# Varying a nanobody against pullulanase

Our target is a Bacillaceae pullulanase, possibly a single domain of it: MNIIEATIEKLDDPFGILTGDRYEIFLMLDVDQDDDLFSENGMMLKLIVVVEQSNYKIAQYDFIEKSTEKIVDFALDEEEKEPVLSYCKKLIAVEESEKSEMN

Our starting binder is a 124-residue nanobody: QVQLQESGGGLVQPGGSLRLSCAASGFILNFYYMSWVRQAPGEGREWVSGITRRRGKKDYADSVKGRFTIARDNVKNTLYLLMDSLKSDDTAVYYCAKESFVLENDQIKRRVSWGQGTQVTVSS

A model of the two together, with the target as the first chain:
């Protein structure tokens, strides 16, 4: 499972109700044709990542076919979660740095 | 193949209005941060407006707030910039941009795809 491209959006909390910062992240995946995760419609991983006092947690995730937006019933195994979270940490750090520069 | 095609530019008088369009192909526009960026003659590129993918949160440069509106049509896979109360300072080539991030050499890098641009000229 290779991550070829990513997008990120920080979720607003205008009333200050939620603890920590929340990010919606999409990871565009390149999946081998012989993998069970393979889809001719393309595959991505949608995540909600919560950051609380430098602690990062995947709050939820879904595998989604790109062209149909259909959720596919797959799960990350434990070996996959750490690289995914590591990618998300780097992505969040860049987004926060660049967001500050834009404002 | 990612392609962005801007249109709708032209010559207008100060106070006039234009609607710019950016037709996207090779990707689903709704999944990406999309923006308008402009470049006046002899100057660098200036970010004008952006729209986030899922929630459609819109943001604007201070110089255009209240005058410009960014919008998208997910059925047509098209981004728009509605420009009102145009001023001579708005004269520029306007580009549509698709933004994403990639991992290169163990570092996250921003990747931007641009269209060819459309000329907007505001003259008295």
């Amino acid at each position: 499972m290779n991550i070829i491209e990513a997008t990120i959006e920080k979720l607003d909390d205008p009333f200050g109700i939620l603890t920590g910062d929340r990010y919606e992240i999409f990871l565009m995946l390149d999946v081998d044709q012989d993998d069970d995760l393979f889809s001719e419609n393309g595959m991505m991983l949608k995540l909600i990542v919560v950051v609380e006092q430098s602690n990062y947690k995947i709050a939820q995730y879904d595998f989604i076919e790109k062209s149909t937006e259909k959720i596919v019933d797959f799960a990350l195994d434990e070996e996959e979660k750490e690289p995914v979270l590591s990618y998300c940490k780097k992505l969040i750090a860049v987004e926060e740095s660049e967001k500050s520069e834009m404002n | 193949q990612v392609q962005l095609q801007e249109s709708g530019g032209g010559l207008v008088q100060p106070g006039g209005s234009l609607r710019l369009s950016c037709a996207a192909s090779g990707f689903i526009l709704n999944f990406y941060y999309m923006s308008w960026v402009r470049q006046a003659p002899g100057e660098g590129r200036e970010w004008v407006s952006g729209i986030t993918r899922r929630r459609g949160k819109k943001d604007y440069a201070d110089s255009v707030k209240g005058r410009f509106t960014i919008a998208r049509d997910n059925v047509k896979n098209t981004l728009y910039l509605l420009m009102d109360s145009l001023k001579s300072d708005d004269t520029a080539v306007y580009y549509c941009a698709k933004e994403s991030f990639v991992l290169e050499n163990d570092q996250i890098k921003r990747r931007v795809s641009w269209g060819q641009g459309t000329q907007v000229t505001v003259s008295s």

The site combines target strands, carrying Glu5 to Glu9, Glu24, Phe26 and Met28, with a helical face running from Tyr87 to Glu98. The nanobody's CDR1 and CDR2 loops meet the strands, while CDR3 spans strand and helix. Numbering is sequential along each chain and follows no antibody scheme.

Every structure and outcome here is computationally predicted, and none has been tested experimentally. Each step makes two binder substitutions in the incumbent, the best design so far, and is judged against it.

## Step 1: p.Phe101Tyr/p.Arg110Pro

This CDR3 pair is predicted to be tolerated, with little change, so the start remains our incumbent. Tyr101 keeps phenylalanine's backbone hydrogen bond to target Ala6 and its packing against Ile8, Leu91 and Val94, adding a hydrogen bond to Glu95. Pro110 gives up a salt bridge to target Glu98. Gain and loss may cancel.

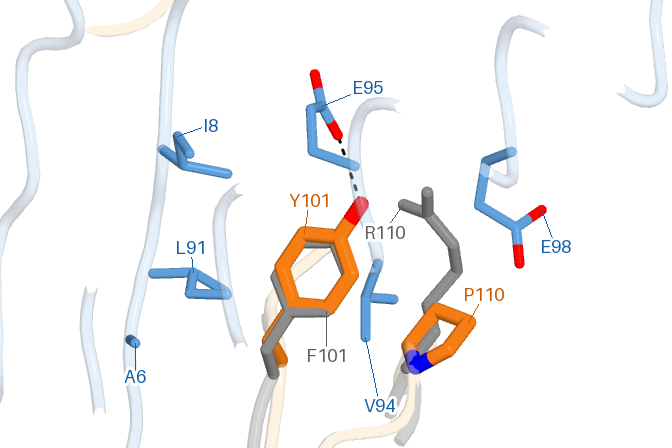
Here is p.Phe101Tyr/p.Arg110Pro near Leu91, Glu95 and Glu98, with old side chains gray, new ones orange and target residues blue. Throughout, dashed lines are the polar contacts of just the one model drawn; the text goes by what most predictions agree on, which may be fewer bonds.

## Step 2: p.Ser100Gly/p.Val112Ile

With these CDR3 substitutions, predicted binding is stronger, and both carry forward. Local contacts don't explain it: Gly100 loses serine's hydrogen bond to target Glu5, and neither side chain at 112 steadily touches the target. Perhaps glycine lets the loops settle differently, since binder Ile28 and Phe31 now reach target Lys66 and Phe26, respectively.

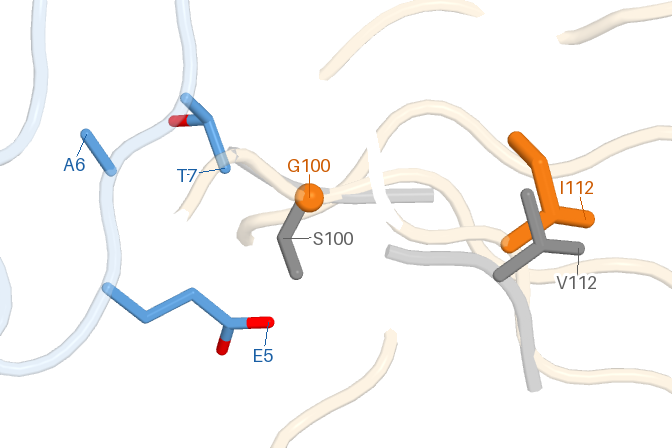
We see p.Ser100Gly/p.Val112Ile with target Glu5, Ala6 and Thr7.

## Step 3: p.Tyr32Ser/p.Arg110Asn

This combination is predicted to be severely damaging, and the incumbent stays. In CDR1, Tyr32 hydrogen-bonds to target Glu5 and lies against Thr7 and Met28, while the incumbent's Arg110 pairs with target Glu95 and Glu98. The shorter, neutral replacements probably cannot do those jobs, though the variant cannot be placed reliably.

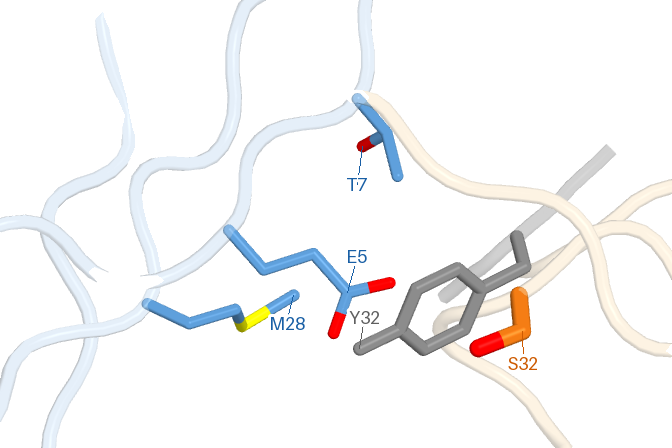
This is p.Tyr32Ser beside target Glu5, Thr7 and Met28.

## Step 4: p.Tyr32Val/p.Arg110His

Valine and histidine at the same positions are expected to give a much weaker binder, so neither is kept. No dependable binding arrangement emerges. Valine lacks tyrosine's ring and hydroxyl, and mostly neutral histidine is probably a poor substitute for arginine beside the target's glutamates.

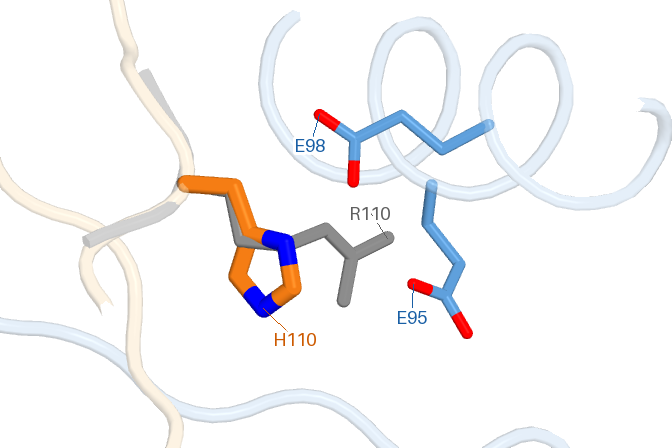
Target Glu95 and Glu98 appear with p.Arg110His.

## Step 5: p.Thr52Glu/p.Phe101Met

Predicted binding is weaker with this pair, and we keep the incumbent. In CDR2, Thr52's hydrogen bond to target Glu9 gives way to two neighboring negative charges. Met101 retains most of phenylalanine's contacts, so repulsion is a plausible cause, although losing the ring may also matter.

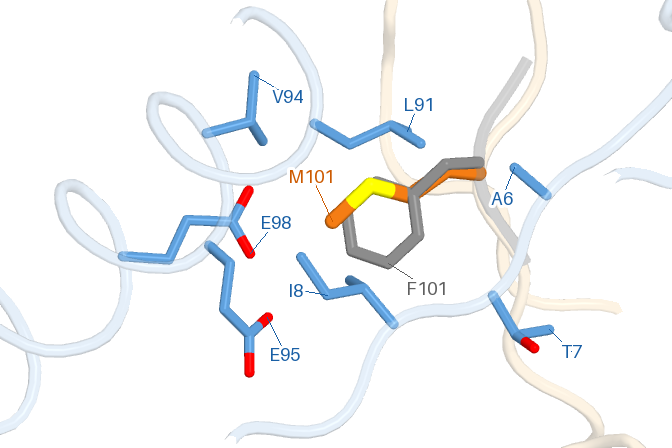
Here p.Phe101Met sits among target Ile8, Leu91 and Val94.

## Step 6: p.Arg53Pro/p.Arg110Pro

The two prolines are predicted to be damaging and are dropped. In CDR2, Arg53 hydrogen-bonds to target Thr7 and the Ile8 backbone and pairs with Glu9; Pro53 only grazes that strand. Pro110 loses the salt bridges to the target helix. Binder Arg55 picks up target Glu9, apparently without making up the difference.

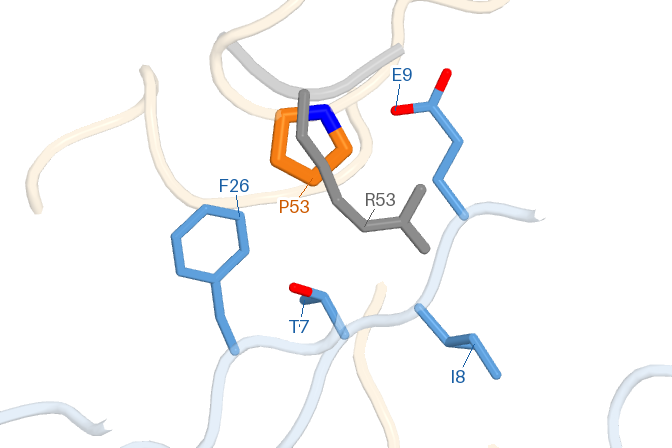
We see p.Arg53Pro alongside target Thr7, Ile8 and Glu9.

## Step 7: p.Phe101Tyr/p.Ile108Leu

This CDR3 variant is expected to be a weaker binder, leaving the incumbent in place. Tyr101 hydrogen-bonds to target Glu95 and Glu98 but leaves Ile8, and Leu108 loses isoleucine's contact with target Val94. New polar bonds may not repay lost hydrophobic packing, though we cannot separate the substitutions.

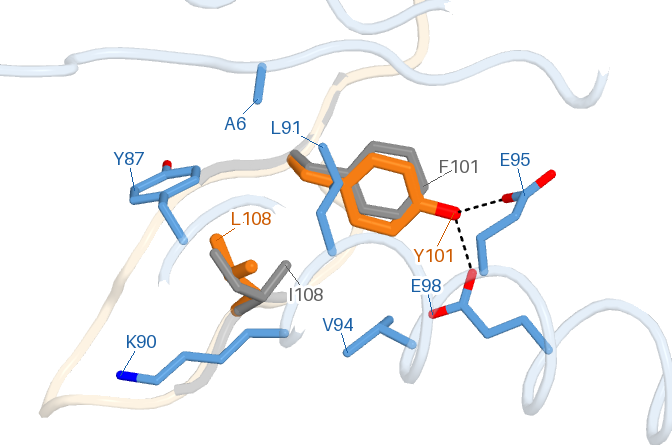
Target Tyr87, Leu91, Val94 and Glu98 frame p.Phe101Tyr/p.Ile108Leu.

## Step 8: p.Tyr32Asn/p.Thr52Ile

Here predicted binding is far weaker, and the incumbent holds. The complex is too uncertain for us to read contacts. Chemically, Asn32 lacks the ring that covers target Thr7 and Met28, and Ile52 has no hydroxyl to offer target Glu9.

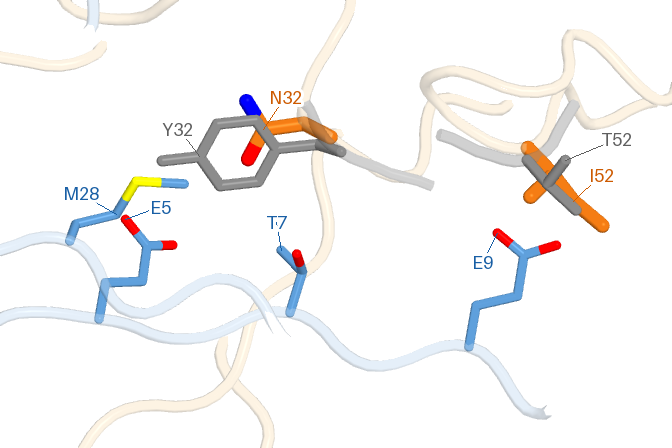
This is p.Tyr32Asn/p.Thr52Ile with target Glu5, Thr7, Glu9 and Met28.

## Step 9: p.Glu99Lys/p.Leu103Glu

These CDR3 charge changes are predicted to be advantageous, giving a new incumbent. Where Glu99 faces a like charge in target Glu95, Lys99 forms a salt bridge. Glu103 preserves leucine's packing against target Tyr87 and adds a bridge to Lys90. Both complement the helix's charges, so either could contribute.

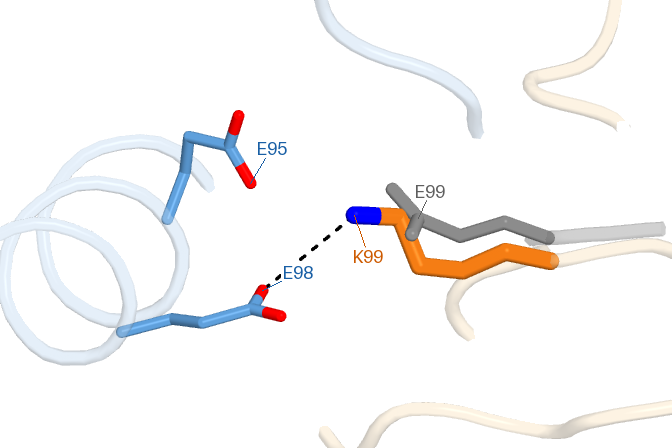
Here is p.Glu99Lys near target Glu95 and Glu98.

## Step 10: p.Phe101Val/p.Asp106Tyr

A much weaker binder is expected from this CDR3 pair, which we leave behind. The incumbent's Phe101 spans target strand and helix, and its Asp106 makes a backbone hydrogen bond with target Lys90. Valine may be too short and tyrosine too bulky, but there is no trustworthy placement to inspect.

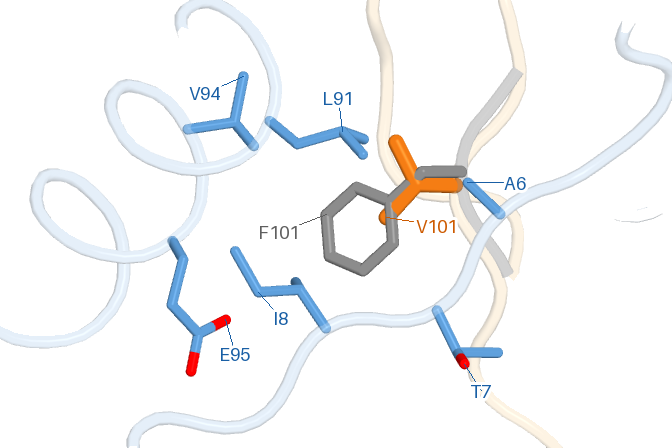
Target Ala6, Ile8, Leu91 and Val94 surround p.Phe101Val.

## Step 11: p.Phe31Ser/p.Val102Ala

Shrinking these side chains is predicted to be damaging, so the incumbent stands. In CDR1, Phe31 rests against target Phe26, Met44 and Glu69, whereas serine hardly reaches the surface. In CDR3, Ala102 loses valine's contact with target Glu5. Reduced packing is the likely cost.

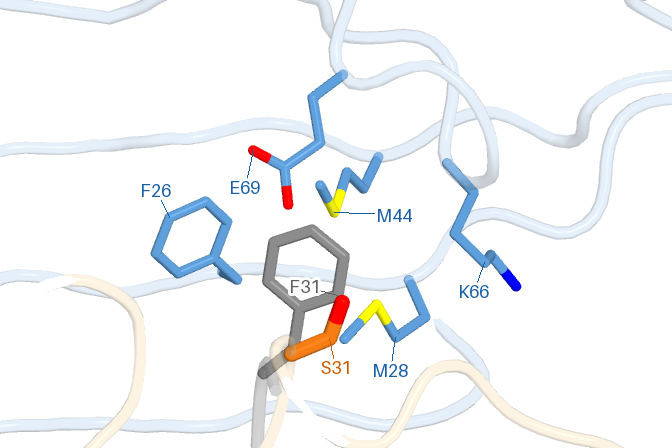
We see p.Phe31Ser with target Phe26, Met44 and Glu69.

## Step 12: p.Tyr32Ile/p.Arg54Tyr

These substitutions weaken predicted binding, and neither carries forward. Ile32 still touches target Thr7 but loses Glu5 and Met28. In CDR2, Tyr54 keeps the backbone hydrogen bond with target Glu9 but forfeits arginine's salt bridge to Glu24. Both seem less suited to these acidic strands.

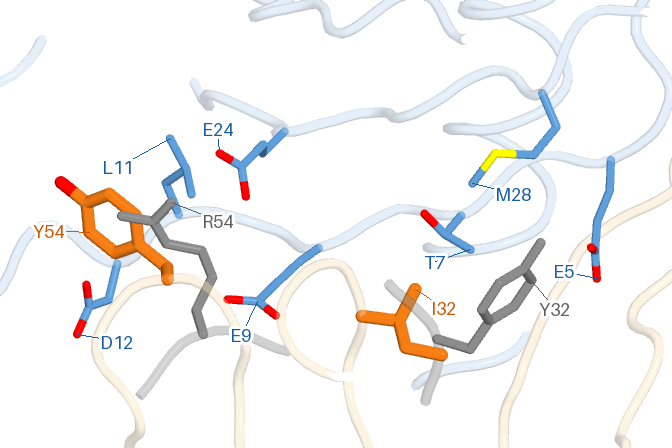
Here p.Tyr32Ile/p.Arg54Tyr appears with target Glu5, Thr7, Glu9 and Glu24.

## Step 13: p.Phe31Asp/p.Phe101Leu

Replacing both rings is expected to yield a weaker binder, and the incumbent remains. Asp31 makes only glancing contact, and its charge probably suits the largely hydrophobic patch poorly. Leu101 holds target Ala6, Ile8 and Leu91 but no longer reaches Val94.

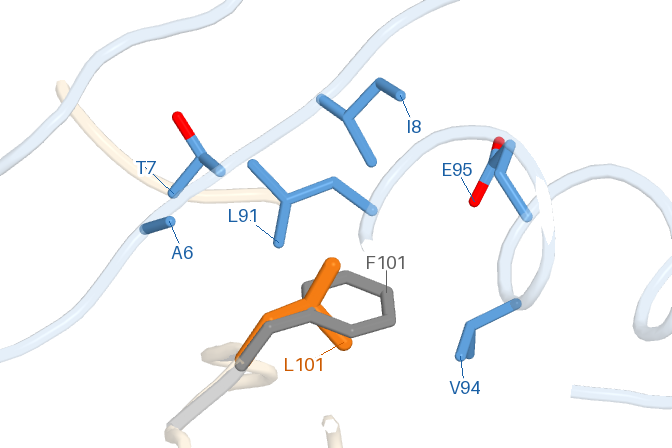
This is p.Phe101Leu among target Ile8, Leu91 and Val94.

## Step 14: p.Phe101Val/p.Arg110His

Together these are predicted to be severely damaging, and we discard them. Val101 keeps the backbone bond to target Ala6 yet loses Ile8 and Val94. His110 hydrogen-bonds to target Glu98 in place of a salt bridge. Preserving the backbone pairing is apparently not enough.

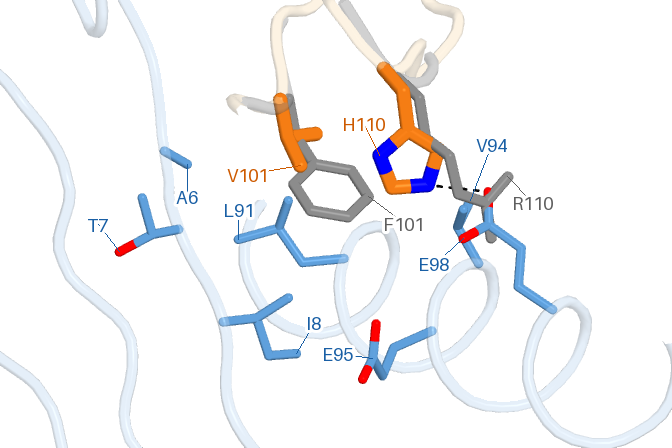
Target Ala6, Leu91 and Glu98 accompany p.Phe101Val/p.Arg110His.

## Step 15: p.Arg54Lys/p.Phe101His

For this pair, predicted binding is weaker, and the incumbent is unchanged. Lys54 stays positive but misses the bridge to target Glu24. His101 gains a hydrogen bond to target Glu98 while losing Ile8 and Val94, suggesting that a small polar ring fits this hydrophobic spot poorly.

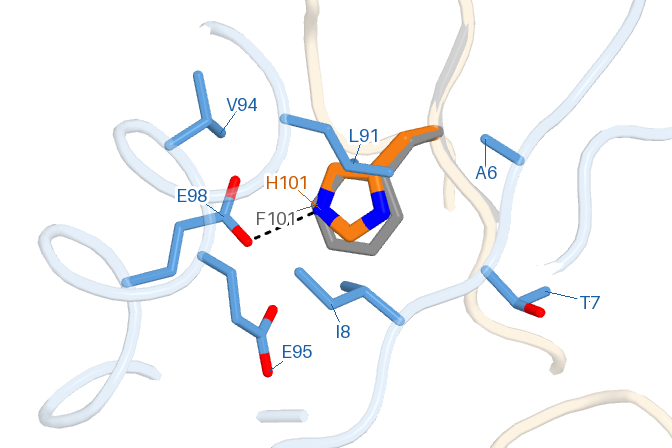
We see p.Phe101His near target Ile8, Leu91 and Glu98.

## Step 16: p.Arg53Gly/p.Arg110Pro

Replacing these two arginines is predicted to be highly advantageous, and this becomes the incumbent. Gly53 surrenders salt bridges to target Glu24 and Glu69, while Pro110 touches target Glu98 without a bridge. Meanwhile, binder Arg54 gains packing against target Glu24 and Phe26 and pairs with Glu69.

Glycine may give its neighbor freedom to fit better. Pro110 also appears in steps 1 and 6 without a gain, which points toward Gly53, but the backgrounds differ and neither substitution is isolated.

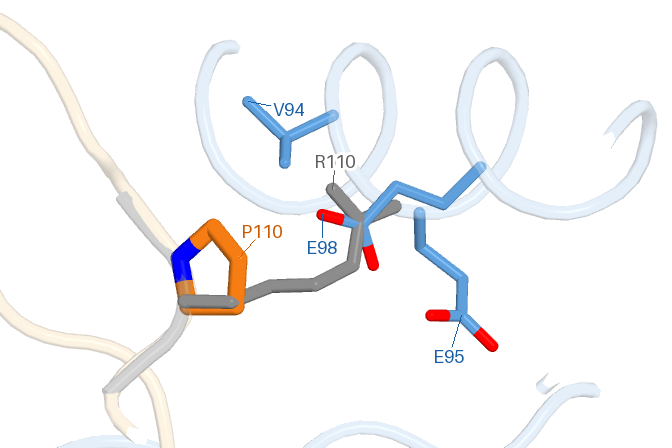
Here is p.Arg110Pro beside target Val94, Glu95 and Glu98.

## Step 17: p.Tyr32Arg/p.Asp106Thr

This variant is expected to be a much weaker binder and is set aside. Arg32 forms a salt bridge with target Glu5, but loses Met28 and approaches the positive Lys66. Thr106 preserves the backbone bond with target Lys90, so suspicion falls mainly on position 32.

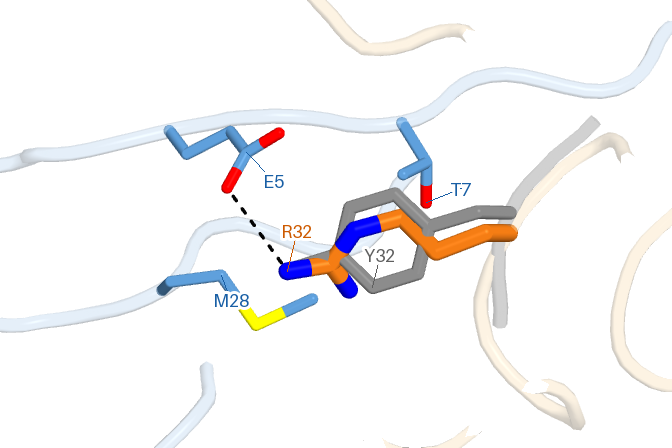
Target Glu5, Thr7 and Met28 appear around p.Tyr32Arg.

## Step 18: p.Gly100Asp/p.Phe101Ile

With these adjacent substitutions, predicted binding is far weaker, and the incumbent stays. Asp100 presses a negative charge against target Glu5, where glycine leaves room. Ile101 retains the backbone bond to target Ala6 but packs only against Leu91. Repulsion and lost packing probably combine.

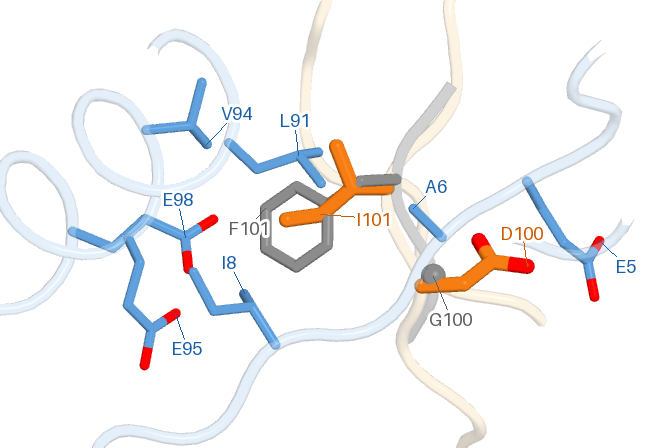
This is p.Gly100Asp/p.Phe101Ile with target Glu5, Ala6 and Leu91.

## What this target wants from a binder

The best design comes from step 16 and carries p.Arg53Gly/p.Glu99Lys/p.Ser100Gly/p.Leu103Glu/p.Arg110Pro/p.Val112Ile. Its predicted binding is far stronger than the start's, and its interface is modelled with confidence.

Here is its sequence: QVQLQESGGGLVQPGGSLRLSCAASGFILNFYYMSWVRQAPGEGREWVSGITGRRGKKDYADSVKGRFTIARDNVKNTLYLLMDSLKSDDTAVYYCAKKGFVEENDQIKPRISWGQGTQVTVSS

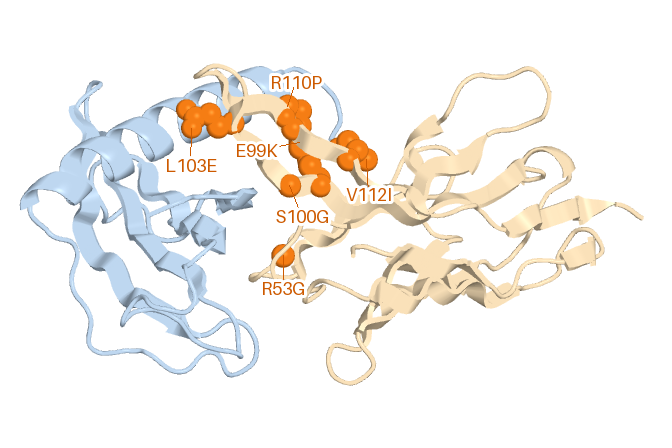
The whole complex shows the target in pale blue and the binder in pale orange, with side chains that differ from the start as orange spheres.

Because substitutions come in pairs, preferences at single positions remain inferences. The predictions favor three aromatic anchors on the binder: Phe31 against target Phe26, Met28 and Met44; Tyr32 over target Thr7 and Met28, hydrogen-bonded to Glu5; and Phe101 among target Ile8, Leu91 and Val94, its backbone paired with Ala6. Binder Ile108 extends the packing along the helix.

Around these anchors, they favor complementary polar groups: binder Thr52 at target Glu9, binder Arg54 and Arg55 toward target Glu69 and Glu24, binder Lys99 near the helix's glutamates, and binder Glu103 at target Lys90. Glycine appears to suit binder positions 53 and 100, and position 110 can do without its salt bridge.

The predictions argue against shrinking the anchors, trading their packing for polar contacts, or placing acidic side chains beside target Glu5 and Glu9.